# Mutations in a minibinder designed against an 8-oxo-dGTP diphosphatase

The site addressed here, on an 8-oxo-dGTP diphosphatase from Planctomycetota, is built mostly from loops that mix nonpolar side chains, charged groups and exposed backbone. A binder has to cover the nonpolar surface without stranding polar groups that would otherwise bond to water. All structures and binding outcomes below are computed predictions, not measurements.

Target sequence: MRPLLLTHSSCEKPPGAISIDTRDAAKPDSSSRHGVVAVASQNGLFLAIRRSLFVRAPGAICFPGGHVEPGETEPEAVVRECMEELSLEVKPLECLWRSQTRWGVLLGWWSVELGDVNLISPRPAEVAEVLWLSAHDLTHHPDLLVGNQEFLEMLSSST

Starting binder, 89 residues: MAEEVLEKIKEKLKEKGVNVELLAIAEPDDEVINLVVKLEKDGKEYIAAAEFYKDDTEDLDKPVRVILVYDGKAIRVPLNELKEVLDKL

The predicted pose of the binder on its target:
């Protein structure tokens, strides 16, 4: 297996994924942020990603997702983020859960119907690896991004 | 600030036999910087990234997160344990 592809040295910021950082509590920004998370499964495994080295929480495991842009609905954001990060068409089905980080970032967690997963092509600036993991393996993954654990616990209790 | 952090990291790791070459600087948001580097020890090369808070100048050798990439695997490693991990690979 090859290591992560670093095709050129660029100082450009990758598009931000939703960031949750408890160390930022000392100086909260009063502006609110709004994000979405795409929840999809196939054959009993969730679609997850390992974050690139160029984004916040580099190398962490999480569900795909990102910011909601001005004028965009949550379902529109989920569709756009999956296309941008993974070249993956999805159809948003329903909002499974809402969460709010301690800095006021609102997250909508959306189930999605997967398009053709054979077309997945991760954007290296944002996604280092595409993973298919059971709920158990995700929940116990040492690199799971903060906040994703709470969602998985909610799912396991709700059935 | 990125240059000062990089030079201090280079010096500390060089003392442990680890050479560091900067590959990229990423600025994912206003709060953090990622230094993406190539590490070399005993003729073996690795890719790594270290995430730093921009405002934490007192802890220049205490990144928020260090990721070591080797043979298609990514491992989160404390900076102070990096040499020991590399010795086992």
């Amino acid at each position: 297996m090859r290591p992560l592809l670093l095709t050129h040295s660029s100082c450009e910021k990758p598009p931000g994924a939703i960031s949750i950082d408890t160390r930022d509590a000392a100086k909260p920004d009063s502006s609110s942020r709004h994000g979405v998370v795409a929840v999809a499964s196939q054959n009993g495994l969730f679609l997850a990603i390992r974050r690139s080295l160029f984004v916040r929480a580099p190398g962490a495991i999480c569900f795909p997702g990102g910011h909601v842009e001005p004028g965009e609905t949550e379902p529109e954001a989920v569709v756009r983020e999956c296309m941008e990060e993974l070249s993956l068409e999805v159809k948003p089905l329903e909002c499974l859960w809402r969460s709010q980080t301690r800095w006021g970032v609102l997250l909508g967690w959306w189930s999605v119907e997967l398009g053709d997963v054979n077309l997945i092509s991760p954007r290296p600036a944002e996604v280092a690896e595409v993973l298919w993991l059971s709920a158990h393996d995700l929940t116990h993954h040492p690199d799971l991004l903060v906040g994703n654990q709470e969602f998985l616990e909610m799912l396991s209790s709700s059935t | 600030m990125a240059e000062e952090v990089l030079e201090k990291i280079k010096e500390k790791l060089k003392e442990k036999g680890v050479n560091v070459e900067l590959l990229a600087i990423a600025e994912p948001d206003d709060e953090v910087i990622n230094l993406v580097v190539k590490l070399e020890k005993d003729g073996k090369e690795y890719i790594a990234a270290a995430e730093f808070y921009k405002d934490d100048t007192e802890d220049l050798d205490k990144p928020v997160r260090v990721i070591l990439v080797y043979d298609g695997k990514a491992i989160r490693v404390p900076l102070n344990e990096l040499k020991e991990v590399l010795d086992k690979l």

The binder presents its β-sheet and adjoining loops to the target segment from L53 to G59. Each mutant is made from, and compared with, the baseline, meaning the best design up to that point.

## D29->T + Y53->D

Binder D29, in a loop, lies against target R56 and forms a salt bridge with it. Binder Y53, in strand 3, hydrogen-bonds to target D21 and rests on both D21 and R23.

Checked in silico, this pair looks like a binder downgrade. The binder repositions, T29 only grazes R56, and D53 has no lasting contact. Threonine cannot supply the lost charge, and aspartate puts a carboxylate where the tyrosine met an acidic partner. Either change could account for the result.

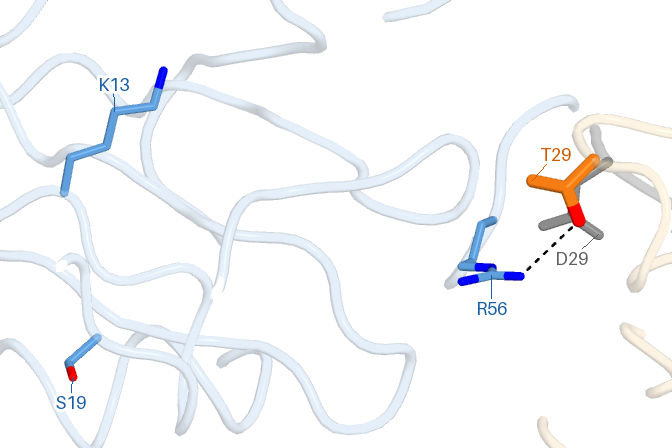
Binder D29->T with target K13, S19 and R56, showing the old side chain in gray, the new one in orange and target residues in blue. Here and below, any dashes link polar atoms that lie close in one sampled model; the text counts only contacts that most of the models share.

## I47->E

Binder I47, in strand 3, makes only glancing contact with target L53.

Once I47->E is made, the predicted interaction with the target is undermined. E47 is just as marginal a contact, and the binder sits differently. A charge beside a leucine, or the loss of a β-branched residue that suits a strand, may be responsible, but the contacts do not settle it.

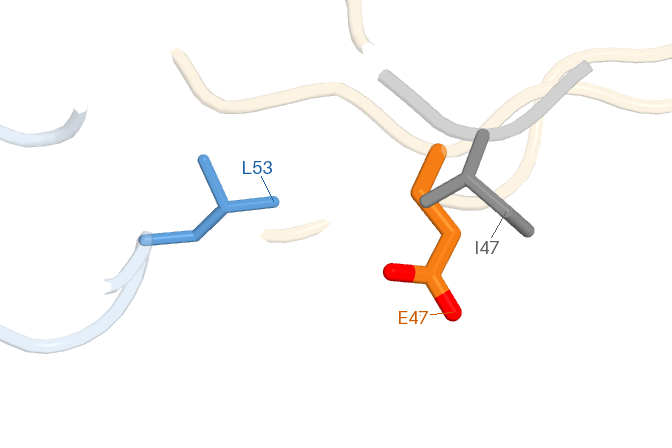
Binder I47->E beside target L53.

## A26->L

Binder A26, in strand 1, sets its methyl group against target F54.

Swapping in leucine is expected to leave a weaker binder. L26 still meets F54, but binder N34 loses its hydrogen bond to the backbone of target L53, binder V36 leaves L53, and binder A74 leaves target R50. Binder E31 and Y53 reach target W103 instead. The larger side chain probably props the sheet away from its original seat.

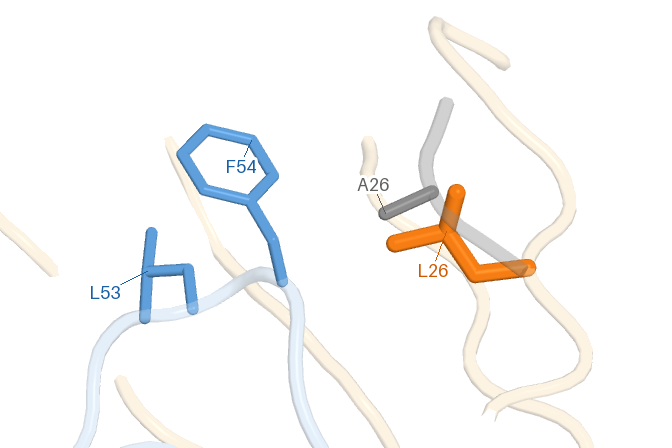
Binder A26->L with target L53 and F54.

## E31->D + G72->N

Binder E31, in a loop, lies along target R56 and pairs with its charge. Binder G72, in another loop, has no persistent partner on the target.

In silico, the combination looks like a wash, and neither mutation is kept. In a shifted arrangement, D31 retains the salt bridge without the close packing, while N72 brushes target R2. This suggests that the charge at position 31 matters more than side-chain length.

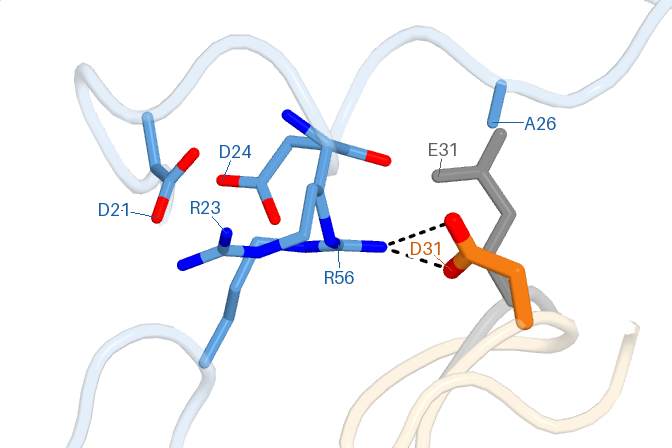
Binder E31->D with target R56 and nearby D21, R23 and D24.

## A24->Y + I67->P

Binder A24, in strand 1, just reaches target F54. Binder I67, in strand 4, covers target L53, P58 and G59.

With both mutations made, the modelled interaction is weakened. Y24 now rests on F54, and P67 keeps the isoleucine's partners. As the binder moves, its A74 backbone bonds to target R50, and its R76 meets target G59 and bonds to the P58 backbone, while its R65 leaves target A57 and P58. The added contacts evidently do not compensate. Proline lacks the amide hydrogen used in strand pairing and may distort the sheet, though the tyrosine could also be at fault.

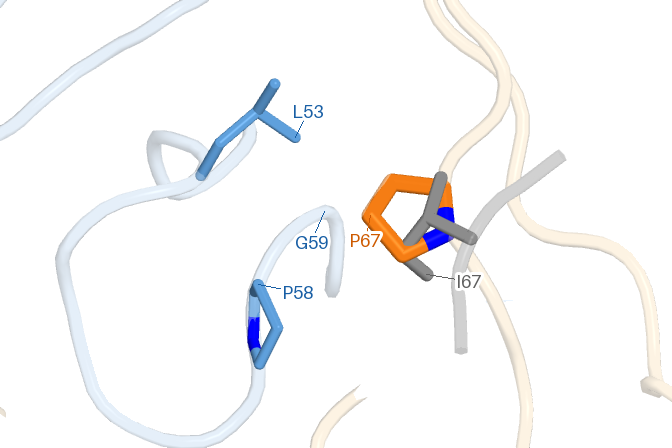
Binder I67->P with target L53, P58 and G59.

## P28->L

Binder P28, in the loop after strand 1, nestles against target V55 and R56.

Substituting leucine gives a binder predicted to hold the target less well. L28 keeps both partners, but the interface rearranges. Binder V69 and G72 engage target R50, and the binder A74 backbone bonds to target D143. Meanwhile binder E51 loses target A57 and P58, and binder R65 loses A57. Proline's rigidity may help shape the loop that carries the acids facing R56.

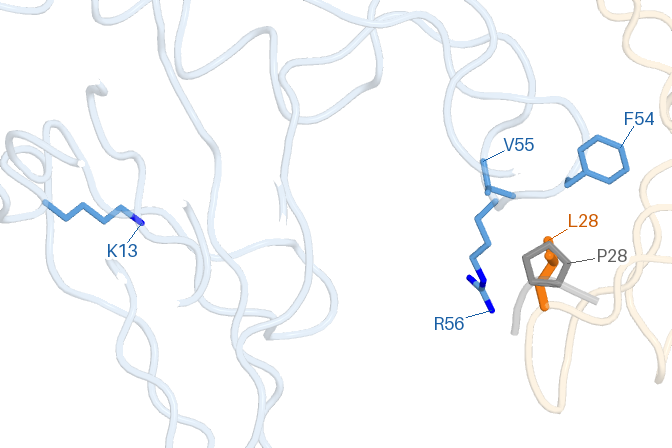
Binder P28->L with target F54, V55 and R56.

## E31->H + A48->P

Binder E31 is salt-bridged to target R56, and binder A48, in strand 3, lies at the fringe of target L53.

The computational check shows a large downgrade. H31 has no stable contact, P48 stays peripheral, and the displaced binder loses the contacts of its R65 with target A57 and P58. A mostly neutral histidine cannot replace the carboxylate, and a proline within the strand probably disturbs the sheet. Their separate costs are unknown.

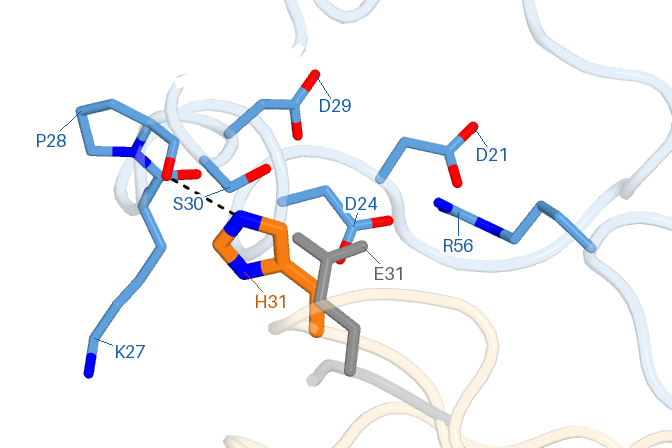
Binder E31->H with target R56 and nearby D21, D24 and K27.

## I25->L + N34->F

Binder I25, in strand 1, does not engage the target. Binder N34, in strand 2, hydrogen-bonds to the backbone of target L53 and V55.

Once these mutations are made, the predicted interaction is severely undermined. The model cannot place the binder with confidence, so new contacts cannot be assigned. Phenylalanine is the likelier cause, since it adds bulk and cannot make the amide's hydrogen bonds, but it is not tested alone.

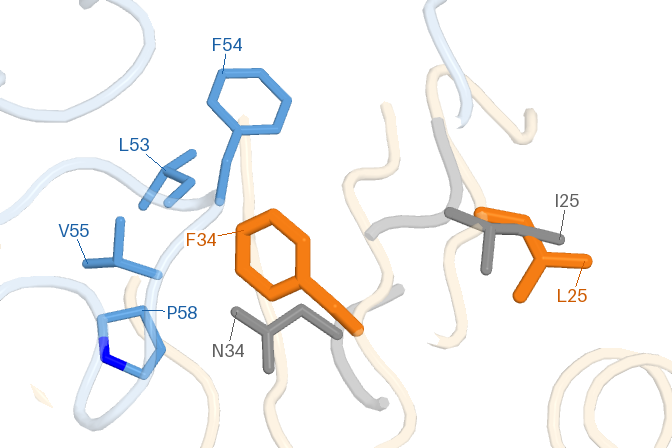
Binder N34->F and I25->L, overlaid on the baseline's position, with target L53, F54, V55 and P58.

## E27->A + E31->F

Binder E27 is a loop residue with no regular target contact, whereas binder E31 pairs with target R56.

Swapping in alanine and phenylalanine is predicted to weaken binding. A27 remains unengaged, and F31 only skims target R33 and R56. The binder shifts, its P28 leaving R56 and its Y53 reaching target W103. An aromatic ring can stack on arginine, but here it seems a poor substitute for the salt bridge. The loss of charge at position 27 may also contribute.

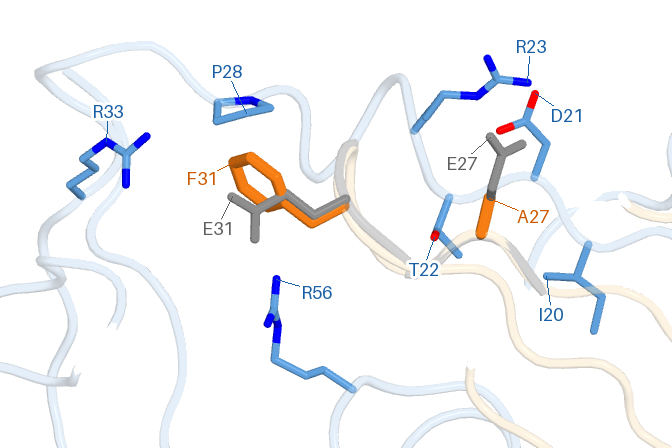
Binder E31->F and E27->A, with the old binder overlaid on the new position, near target D21, R23, R33 and R56.

## I25->R

Binder I25 sits in strand 1 without a consistent target partner.

Checked in silico, arginine here looks like a downgrade. The binder moves, yet R25 also stays clear of the target, so its contacts offer no explanation. The isoleucine may support the binder's own fold.

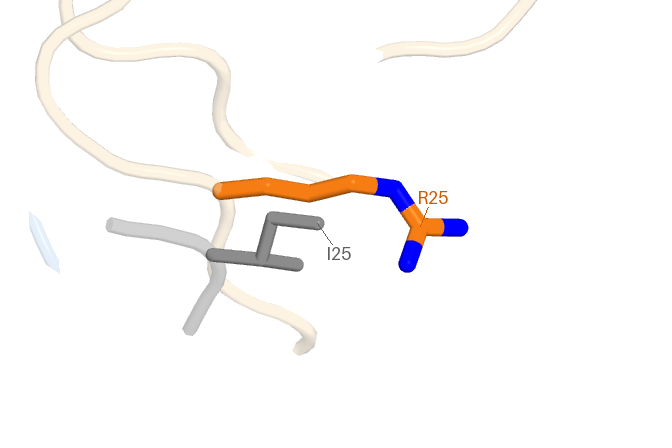
Binder I25->R, with no target residue close enough to be drawn.

## A24->F + N34->I

Binder A24 lightly contacts target F54, while binder N34 bonds to the main chain of target L53 and V55.

With this pair in place, the modelled interaction is greatly weakened. F24 lies against target C11 and F54, and I34 against target V55 and P58, while the repositioned binder loses the contact between its V69 and target L53. Nonpolar contact apparently cannot repay the missing backbone hydrogen bonds. That reading fits both replacements of N34, although an aromatic at position 24 also accompanies a predicted loss in the earlier tyrosine mutant.

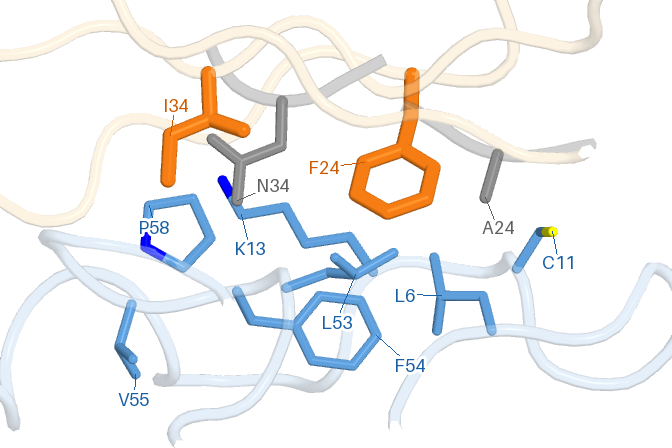
Binder N34->I and A24->F with target C11, L53, F54, V55 and P58.

## E51->Q + K73->R

Binder E51, in strand 3, hydrogen-bonds to the backbone of target A57 and touches P58. Binder K73, in strand 5, has no settled target contact.

Swapping in glutamine and arginine is predicted to leave a stronger binder, and this mutant becomes the baseline. Q51 only grazes target V55 and P58, but R73 lies on target P142 and D143 and forms a salt bridge with D143. In the new position, the binder G72 backbone bonds to target R50, and binder A74 meets target G59 and bonds through its backbone to D143. Binder R65 gives up target A57 and P58, and binder I67 gives up target L53.

Arginine's broad guanidinium group suits a carboxylate and plausibly anchors this edge of the sheet. Removing the charge at position 51 may help too, and the two effects are not separated.

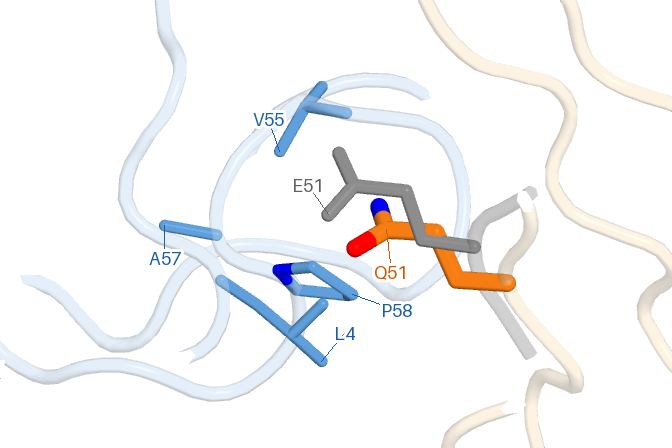
Binder E51->Q, with the old binder overlaid on the new position, near target V55, A57 and P58.

## E81->K

Binder E81, in helix 2, lies away from the interface.

In silico, the charge reversal looks like a wash and is not retained. The binder's placement changes, but K81 finds no target partner either, consistent with an exposed position that tolerates both charges.

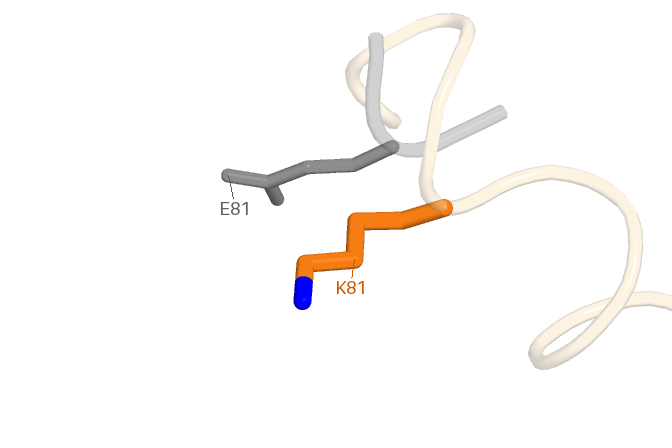
Binder E81->K, with no target residue within drawing range.

## A26->N + A49->I

Binder A26 rests on target F54, and binder A49, in strand 3, rests on target L53.

Once both are replaced, the predicted interaction is badly undermined, and no reliable bound arrangement emerges. Each mutation enlarges a small residue facing a hydrophobic side chain, so crowding is a plausible cause. That agrees with the leucine result at position 26, but leaves the share of A49->I uncertain.

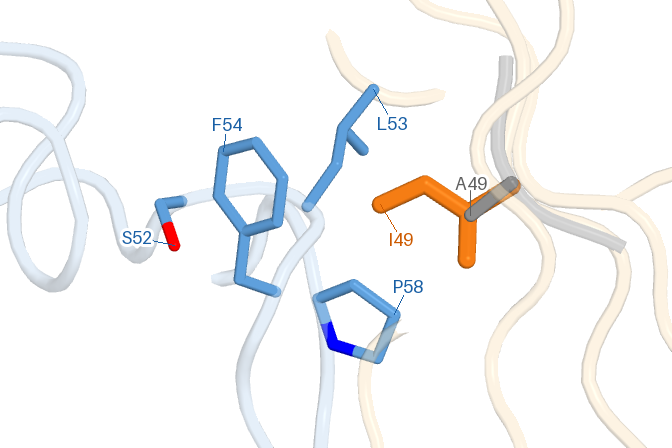
Binder A49->I, overlaid on the baseline's position, with target S52, L53, F54 and P58.

## P63->S

Binder P63, in the loop before strand 4, makes no sustained contact with the target.

Swapping in serine is expected to leave a stronger binder, and the mutation is kept. S63 does not engage the target either, but the binder resettles. Its D30 forms a salt bridge with target K27, and its R76 forms one with target D143. Binder V69 moves from target L53 to R50, and binder R73 loses close packing with D143 while keeping their salt bridge. The effect appears indirect, perhaps because a more flexible loop lets the neighboring strands adjust.

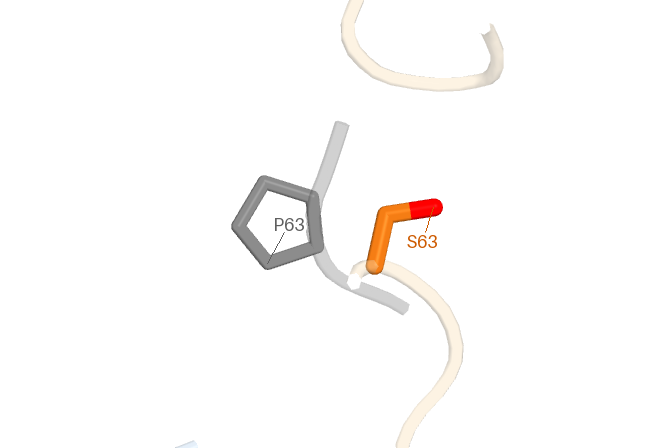
Binder P63->S, with no target residue near enough to appear.

## The final design and what this target wants

The best design carries E51->Q + K73->R + P63->S. It is predicted to bind far better than the starting design, with a confidently modelled interface.

Final binder: MAEEVLEKIKEKLKEKGVNVELLAIAEPDDEVINLVVKLEKDGKEYIAAAQFYKDDTEDLDKSVRVILVYDGRAIRVPLNELKEVLDKL

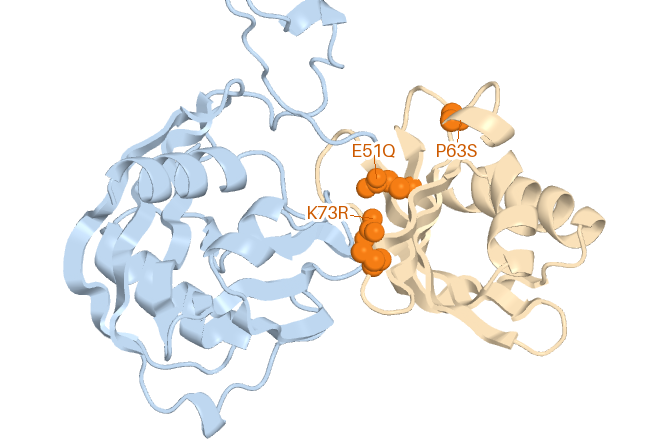
The final complex, with the target in pale blue, the binder in pale orange and side chains that differ from the start as orange spheres.

The predictions favor a close-fitting center. Small binder residues A26 and A49, together with V36, accommodate target L53 and F54, while the amide of binder N34 satisfies the backbone of target L53 and V55. Binder Q51 and I67 cover target P58.

Around that center, they favor complementary charges. Target R56 is met by binder P28 and V32 and by acids at positions 29 and 31, where aspartate appears acceptable in place of E31. Binder D30 pairs with target K27. On the other flank, binder R73 and R76 pair with target D143, supported by backbone hydrogen bonds from binder A74 to D143 and from binder G72 to target R50.

The predictions disfavor larger residues at binder position 26, nonpolar replacements for N34, loss of the acids facing target R56, and prolines within strands, although much of this evidence comes from paired mutations. Leucine for binder P28, and charges in place of binder I25 or I47, are also predicted to weaken binding, even though the two isoleucines have little or no contact with the target.